Biochemist: The target is a DUF2846 domain-containing protein from the Pseudomonas putida group.

Target sequence: MRSFFNFKAYSVVTLAALVSACASPFSEPEIKPAHLKVYDSLTKRVLVVEAIDDTYVGASGVYDIQPGAHEIKVNISGAKELPKGRGCSRTLKHHRFQSEQVYAVVESYWDGVPSVVLKGARGEIFAHEDISDCII

Starting minibinder: NLSEEERERRIKEAREKIEQIKKFLIKMYKDLGPSDDFKVSIMQMFNDYGDPVILEKAKTPEEKKEIKKAIKEGRKELLKELKELLNQ

Backbone model:
């Protein structure tokens, strides 16, 4: 029976002109990224994001990250005035980066242990990794 | 004597470090967006991260006591600045 489908088809035909226009790639909402900011340590160490989800990235103070689960590989190295030692890398995993939210990668303490942390704009600690081996 | 000069130098370095830590935390507070919850987190970072870095400057119990007093003053100033930023 076509009457219900034809009612939908009639609505789809008038709305199909509208729906076809709305179905174009230019009418879809853009996915707004999260923002990841990278901060140096108060102890003269340098934090550099090396990779996001195992894809190597260029050094930057800011990255755009799609919403969802991501792994942030961070290198921790010594101060500029010291001989360059072996790098130390840690991976910060967070399952739900949220659109338009701002996150920070920063050296801090977690439970009395020197760590690199992923911090949210409300002070959340979404991820932390012990870096004691890197600073000795 | 050199002992007194070294003591004054260490105290001065501690005060300078307090200012550096305050500037760093204020910058992060501004960058991520001022809020009541983040203000609490920033003050916790000062206590947990800043205090150990500052206190390592002290060599004697008297220096430690003086530096702890400076830290208290710096913490109070930091909180005041965070509250001002929150009201903007």
């Amino acid at each position: 029976m076509r009457s219900f489908f034809n009612f939908k088809a009639y609505s789809v035909v008038t709305l199909a002109a509208l729906v076809s226009a709305c179905a174009s790639p230019f009418s879809e909402p853009e996915i707004k990224p999260a923002h990841l900011k990278v901060y140096d340590s108060l102890t003269k160490r340098v934090l550099v994001v090396e990779a996001i989800d195992d894809t190597y990235v260029g050094a930057s103070g800011v990255y755009d990250i799609q919403p969802g689960a991501h792994e942030i590989k961070v290198n921790i190295s010594g101060a500029k005035e010291l001989p360059k030692g072996r790098g130390c890398s840690r991976t910060l995993k967070h399952h739900r980066f949220q659109s338009e939210q701002v996150y920070a990668v920063v050296e801090s303490y977690w439970d009395g242990v020197p760590s690199v942390v992923l911090k949210g704009a409300r002070g959340e600690i979404f991820a932390h990794e012990d870096i004691s081996d890197c600073i000795i | 004597n050199l002992s007194e000069e070294e003591r004054e130098r260490r105290i001065k370095e501690a005060r300078e470090k307090i200012e550096q830590i305050k500037k760093f935390l204020i910058k992060m507070y501004k960058d991520l967006g001022p809020s009541d919850d983040f203000k609490v987190s920033i003050m916790q970072m000062f206590n947990d991260y800043g205090d150990p870095v500052i206190l390592e400057k002290a060599k004697t119990p008297e220096e430690k006591k003086e530096i702890k007093k400076a830290i208290k003053e710096g913490r109070k100033e930091l909180l005041k600045e965070l509250k001002e930023l929150l009201n903007q």

Structural biologist: Every structure, gain, loss and tie here is a computational estimate, not a measurement.

Biochemist: What happens to target engagement if binder phenylalanine 24 goes to tryptophan, aspartate 31 to glutamate and leucine 32 to alanine?

Structural biologist: Probably far weaker engagement. All three original residues contact target Tyr39, Asp31 through a hydrogen bond, and the mutant has no reliable placement. Alanine may leave a gap over target Val102 and Ala104, but any of the mutations could be responsible.

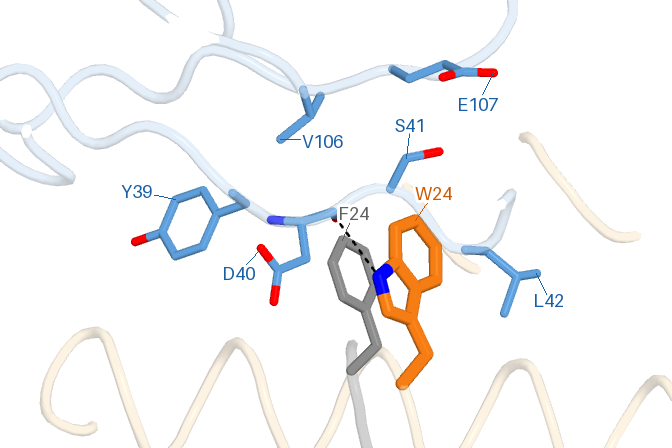
Binder phenylalanine 24 to tryptophan near target Tyr39 and Leu42, with the old side chain gray, the new one orange and target residues blue. Dashes in these pictures mark polar contacts in a single prediction; only those that persist from model to model count as bonds in the text.

Biochemist: Would lysine 17 to arginine, leucine 32 to phenylalanine and phenylalanine 38 to alanine give me a better binder?

Structural biologist: No, a predicted equivalent, so the start remains our working design. Binder position 17 hardly participates either way, while Phe32 trades target Tyr39 for Gly120. Ala38 gives up the ring's packing against target Lys119, Arg122 and Gly123. Gains and losses may cancel.

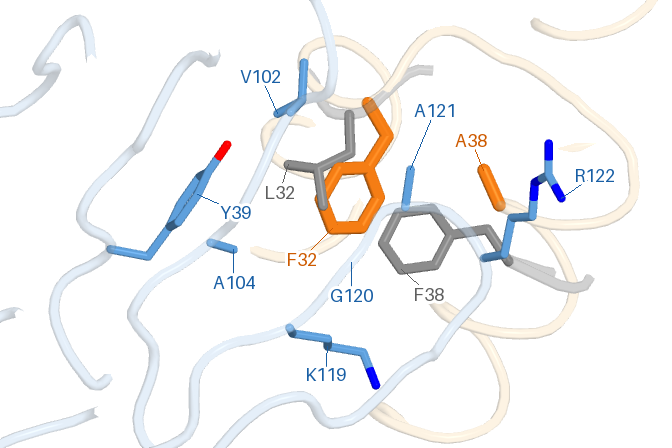
Binder leucine 32 to phenylalanine and phenylalanine 38 to alanine, near target Val102, Ala121 and Arg122.

Biochemist: Is leucine 32 to methionine an upgrade?

Structural biologist: Yes, a predicted upgrade, and it joins the working design. Met32 keeps target Val102, Ala104 and Ala121, and exchanges Tyr39 for Tyr103. Its flexible, unbranched side chain may settle more easily against this largely nonpolar stretch of strand.

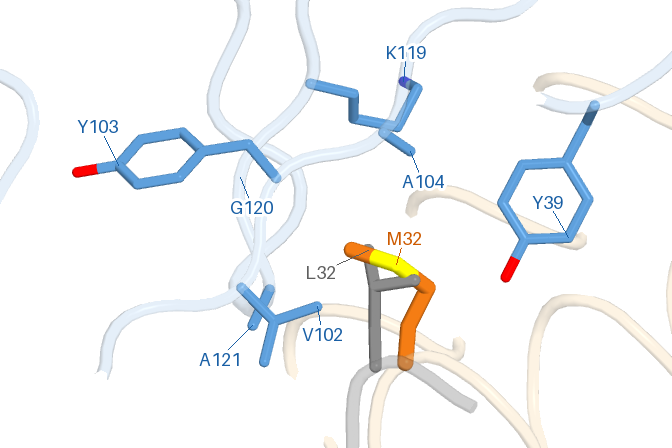
Binder leucine 32 to methionine, near target Val102, Tyr103 and Ala104.

Biochemist: Predict the consequence of lysine 17 to tyrosine.

Structural biologist: Probably no change in engagement, so lysine stays. Lys17 only grazes target Leu42, whereas tyrosine hydrogen-bonds to that residue's backbone. A bond at the rim may do little more than replace one with water.

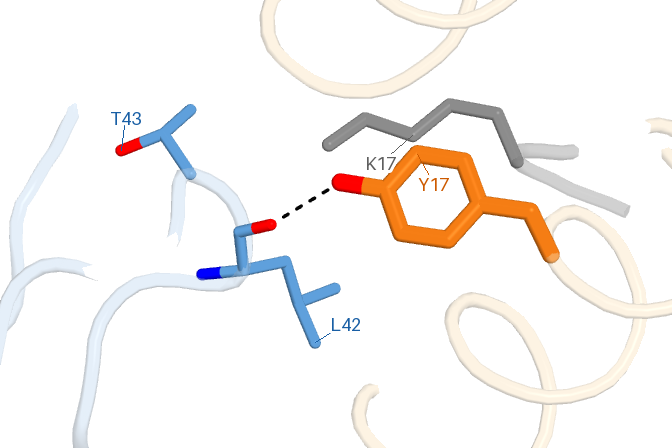
Binder lysine 17 to tyrosine, near target Leu42 and Thr43.

Biochemist: Would ordering phenylalanine 24 to methionine, tyrosine 49 to phenylalanine and valine 53 to aspartate get me a better binder?

Structural biologist: No, a worse one is predicted, so the step is dropped. Position 24 keeps target Tyr39 but exchanges Asp40 and Val106 for Leu42. Phe49 loses a hydrogen bond to the target's Glu107 backbone while adding Thr43 and Tyr109, and position 53 loses a faint contact with target Leu42. These mixed changes single out no culprit.

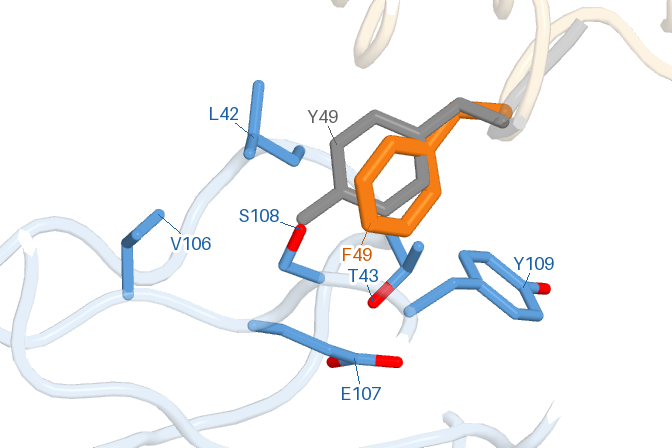
Binder tyrosine 49 to phenylalanine, near target Leu42, Glu107 and Tyr109.

Biochemist: Is it an upgrade to take phenylalanine 24 to histidine, serine 41 to aspartate and tyrosine 49 to arginine?

Structural biologist: No, a steep predicted downgrade, with no convincing bound arrangement. In the working design, both rings lie against the target and Ser41 hydrogen-bonds to target Lys119. More polar or charged replacements are plausibly costly to bury.

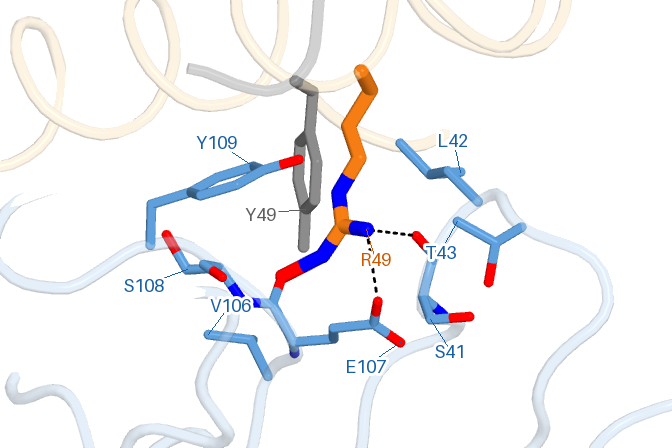
Binder tyrosine 49 to arginine, near target Leu42, Glu107 and Ser108.

Biochemist: What do you expect from phenylalanine 24 to glutamate, methionine 32 to tyrosine and phenylalanine 38 to methionine?

Structural biologist: Probably much weaker engagement. The originals cover a surface including target Tyr39, Val106, Ala104 and Ala121, and the mutant cannot be placed with confidence. A carboxylate on that nonpolar patch is a reasonable suspect, though this step doesn't isolate it.

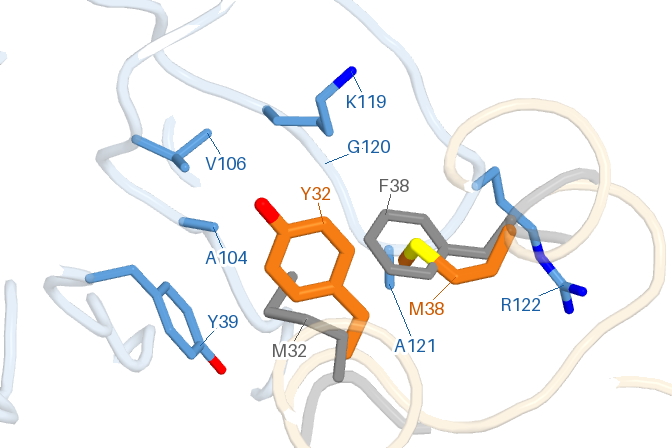
Binder methionine 32 to tyrosine and phenylalanine 38 to methionine, laid onto the earlier design's pose near target Ala104 and Lys119.

Biochemist: Would I get a better binder from glutamine 20 to phenylalanine, phenylalanine 38 to leucine and threonine 60 to serine?

Structural biologist: Yes, a better one by prediction, and all three carry forward. Gln20, in the first helix, has no lasting contact, but Phe20 reaches target Leu42 and Lys44. Leu38 rests on target Arg122 instead of Lys119, Ala121 and Gly123, and binder loop position 60 stays out of contact. Extra nonpolar cover for target Leu42, which binder Leu25 now also meets, may help, but the credit belongs to the set.

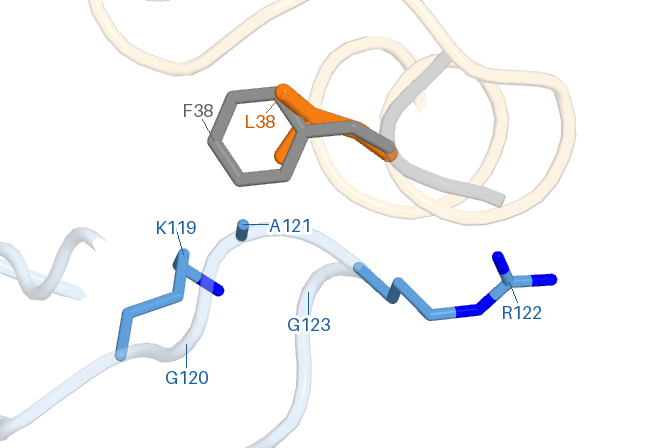
Binder phenylalanine 38 to leucine, near target Lys119 and Arg122.

Biochemist: Does methionine 45 to arginine count as an upgrade?

Structural biologist: No, a large predicted downgrade. Met45, in the second helix, only brushes target Leu42, Val106, Glu107, Ser108 and Lys119, yet arginine leaves no dependable complex. It may force a positive charge between nonpolar residues and close to that lysine.

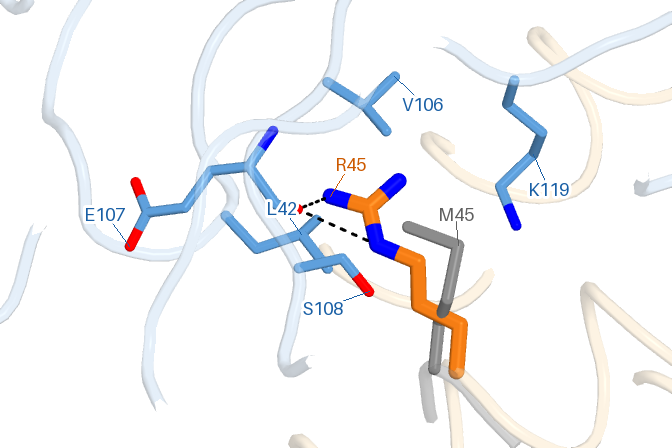
Binder methionine 45 to arginine, near target Val106 and Lys119.

Biochemist: Predict the effect of phenylalanine 24 to methionine on its own.

Structural biologist: Probably unchanged engagement, and phenylalanine stays. Met24 holds target Tyr39 and Leu42 while losing Asp40 and Val106. Flexible nonpolar bulk seems enough here, even without a ring.

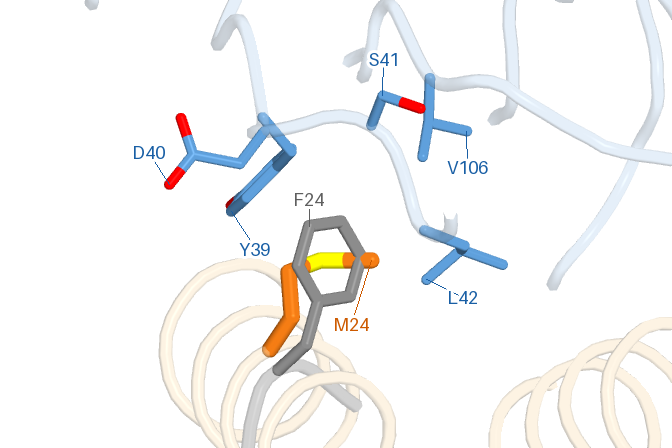
Binder phenylalanine 24 to methionine, near target Tyr39, Leu42 and Val106.

Biochemist: Would ordering tyrosine 49 to leucine improve on the binder I have?

Structural biologist: No, expect a worse binder. Leu49 keeps target Leu42 and Tyr109, but loses Thr43 and Glu107, including the hydrogen bond to the latter. The smaller, branched side chain probably cannot span this surface as a flat ring does.

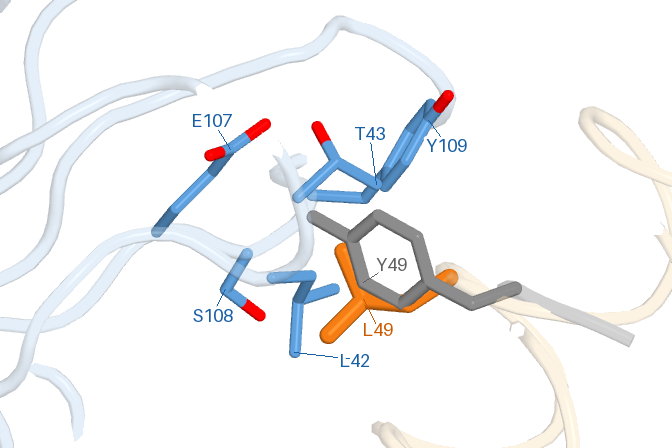
Binder tyrosine 49 to leucine, near target Thr43, Glu107 and Tyr109.

Biochemist: Are phenylalanine 24 to tyrosine, aspartate 37 to lysine and aspartate 48 to phenylalanine an upgrade?

Structural biologist: No, a major downgrade as modelled. Tyr24 gains a hydrogen bond to the target's Asp40 backbone but loses Val106, and Phe48 only skims target Tyr109, where Asp48 sits snugly. Lys37 replaces a salt bridge to target Arg122 with a pairing of like charges. That repulsion could contribute, as could the lost packing.

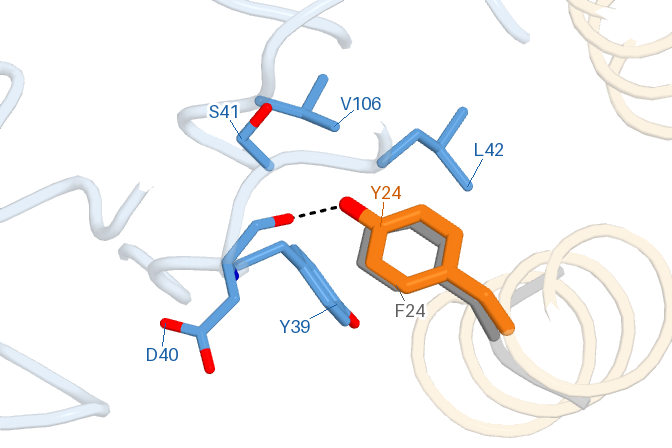
Binder phenylalanine 24 to tyrosine, near target Tyr39, Asp40 and Val106.

Biochemist: How does engagement respond to methionine 28 to alanine, aspartate 31 to glutamate and leucine 38 to tryptophan?

Structural biologist: It is predicted to fall sharply, and no trustworthy placement emerges. In the working design, Met28 touches target Tyr39, Val106 and Lys119, Asp31 hydrogen-bonds to target Lys37 and Tyr39, and Leu38 meets target Arg122. Alanine might leave a cavity and tryptophan might crowd the target loop, but the effects can't be separated.

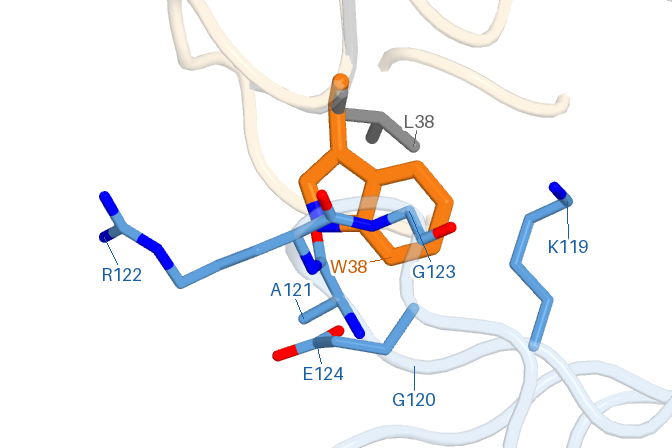
Binder leucine 38 to tryptophan, laid onto the earlier design's pose near target Lys119, Arg122 and Gly123.

Biochemist: Would tyrosine 49 to phenylalanine, proline 52 to tyrosine and valine 53 to aspartate make a better binder?

Structural biologist: Yes, a better one is predicted, and all three enter the working design. Phe49 loses the hydrogen bond to target Glu107 but keeps its packing and adds Ser108. Binder positions 52 and 53 have no stable contacts beforehand; now Tyr52 lies against target Tyr109 and Gly112, and Asp53 grazes target Thr43 and Tyr109. The mutations at 49 and 53 also appear in an earlier losing step, which suggests the added ring at 52 matters, although the backgrounds differ.

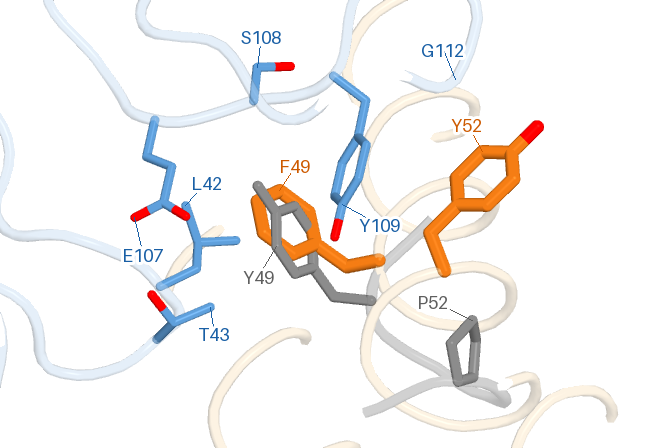
Binder tyrosine 49 to phenylalanine and proline 52 to tyrosine, near target Glu107, Tyr109 and Gly112.

Biochemist: Is combining phenylalanine 24 to leucine, methionine 32 to phenylalanine and phenylalanine 49 to tyrosine an upgrade?

Structural biologist: No, a large computed downgrade. Phe32 adds target Gly120 and Ala121, and Tyr49 hydrogen-bonds to the target's Ser108 backbone, but Leu24 loses target Tyr39, Ser41 and Val106. Leucine may lack the reach to that tyrosine that phenylalanine and methionine share, though it isn't tested alone.

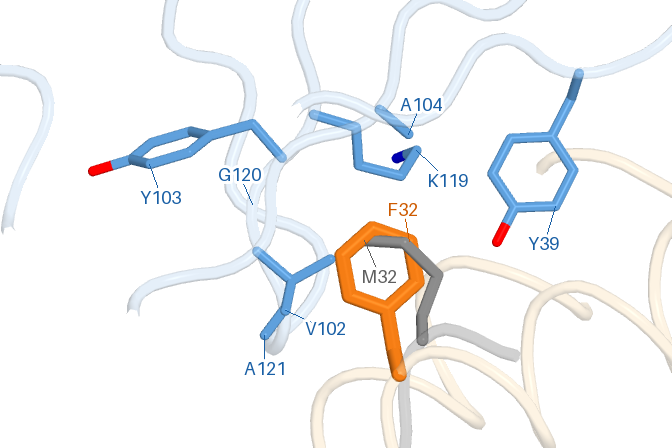
Binder methionine 32 to phenylalanine, near target Val102, Ala104 and Ala121.

Biochemist: Predict the consequence of leucine 25 to tyrosine, leucine 38 to isoleucine and methionine 45 to proline.

Structural biologist: Probably far weaker engagement, with no credible docking. The originals contact target Leu42, Arg122 and Val106, respectively. Proline lacks the backbone hydrogen a helix needs and could distort the binder's second helix, but the other mutations may also hurt.

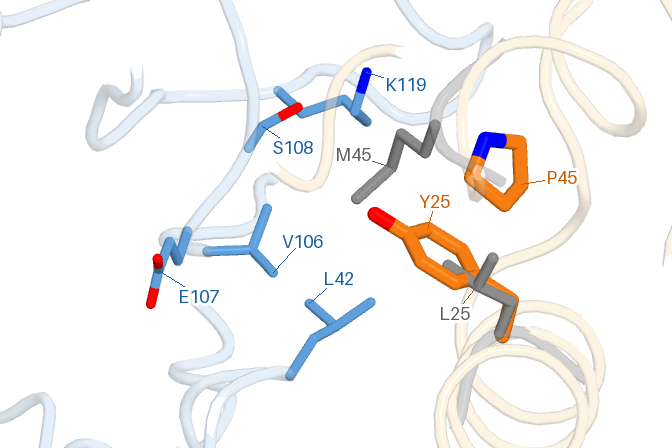
Binder leucine 25 to tyrosine and methionine 45 to proline, laid onto the earlier design's pose near target Leu42 and Val106.

Biochemist: Would ordering serine 35 to proline give me a better binder?

Structural biologist: No, a far worse one is expected. Ser35, in the loop between the first two helices, only lightly touches target Ala121 and Arg122, and the mutant has no well-defined bound position. Those contacts don't explain the loss; proline may restrict the turn that aligns the helices.

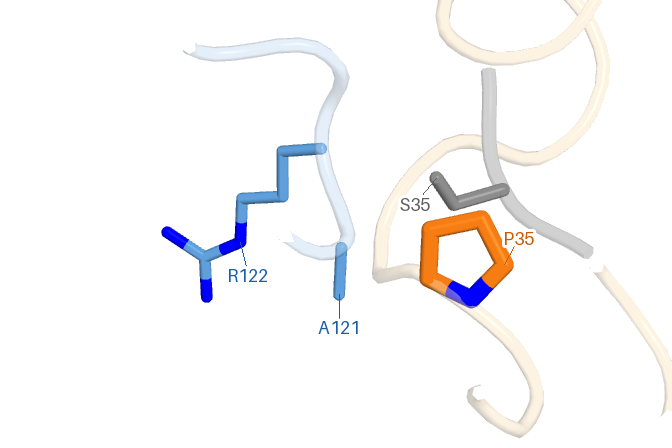
Binder serine 35 to proline, near target Ala121 and Arg122.

Biochemist: Which design comes out best overall?

Structural biologist: The working design with Phe20, Met32, Leu38, Phe49, Tyr52, Asp53 and Ser60. It is predicted to be far better than the start, with a confidently modelled interface.

Final sequence: NLSEEERERRIKEAREKIEFIKKFLIKMYKDMGPSDDLKVSIMQMFNDFGDYDILEKAKSPEEKKEIKKAIKEGRKELLKELKELLNQ

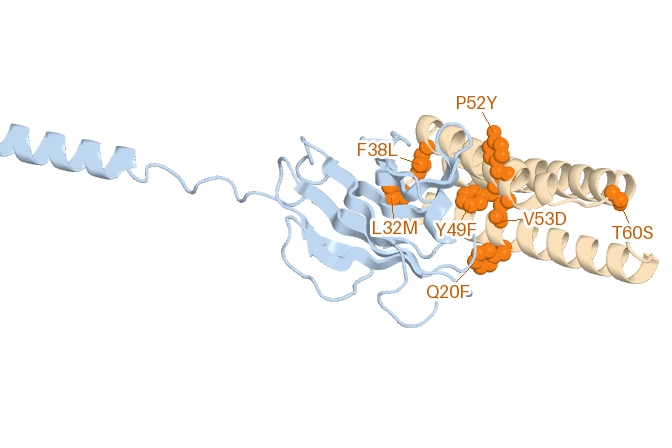
The whole final complex, with the target pale blue, the binder pale orange and side chains that differ from the start as orange spheres.

Biochemist: So what does this target want from a binder?

Structural biologist: The predictions favor a broad, mostly nonpolar face built from two helices. On the first, binder Phe20, Ile21, Phe24 and Leu25 gather around target Leu42, while binder Phe24 and Met28 cover target Tyr39 and Val106. Methionine also serves at 24, and it beats leucine at 32, against target Val102 through Ala104.

On the second helix, they favor uncharged Met45 over target Val106 and an aromatic ring at 49 across target Leu42 and Glu107 through Tyr109, with no apparent need for a hydroxyl. Binder Tyr52 and Leu38, each adopted within a group, meet target Tyr109 and Arg122, respectively. Hydrogen bonds come from binder Asp31's backbone to target Lys37, and from binder Ser41 to target Lys119 and Gly123.

The predictions argue most directly against arginine at 45, proline at 35 and leucine at 49. With less certainty, since these come in combinations, they discourage polar residues or leucine at 24, alanine at 28 or 32, lysine at 37 facing target Arg122, and proline at 45.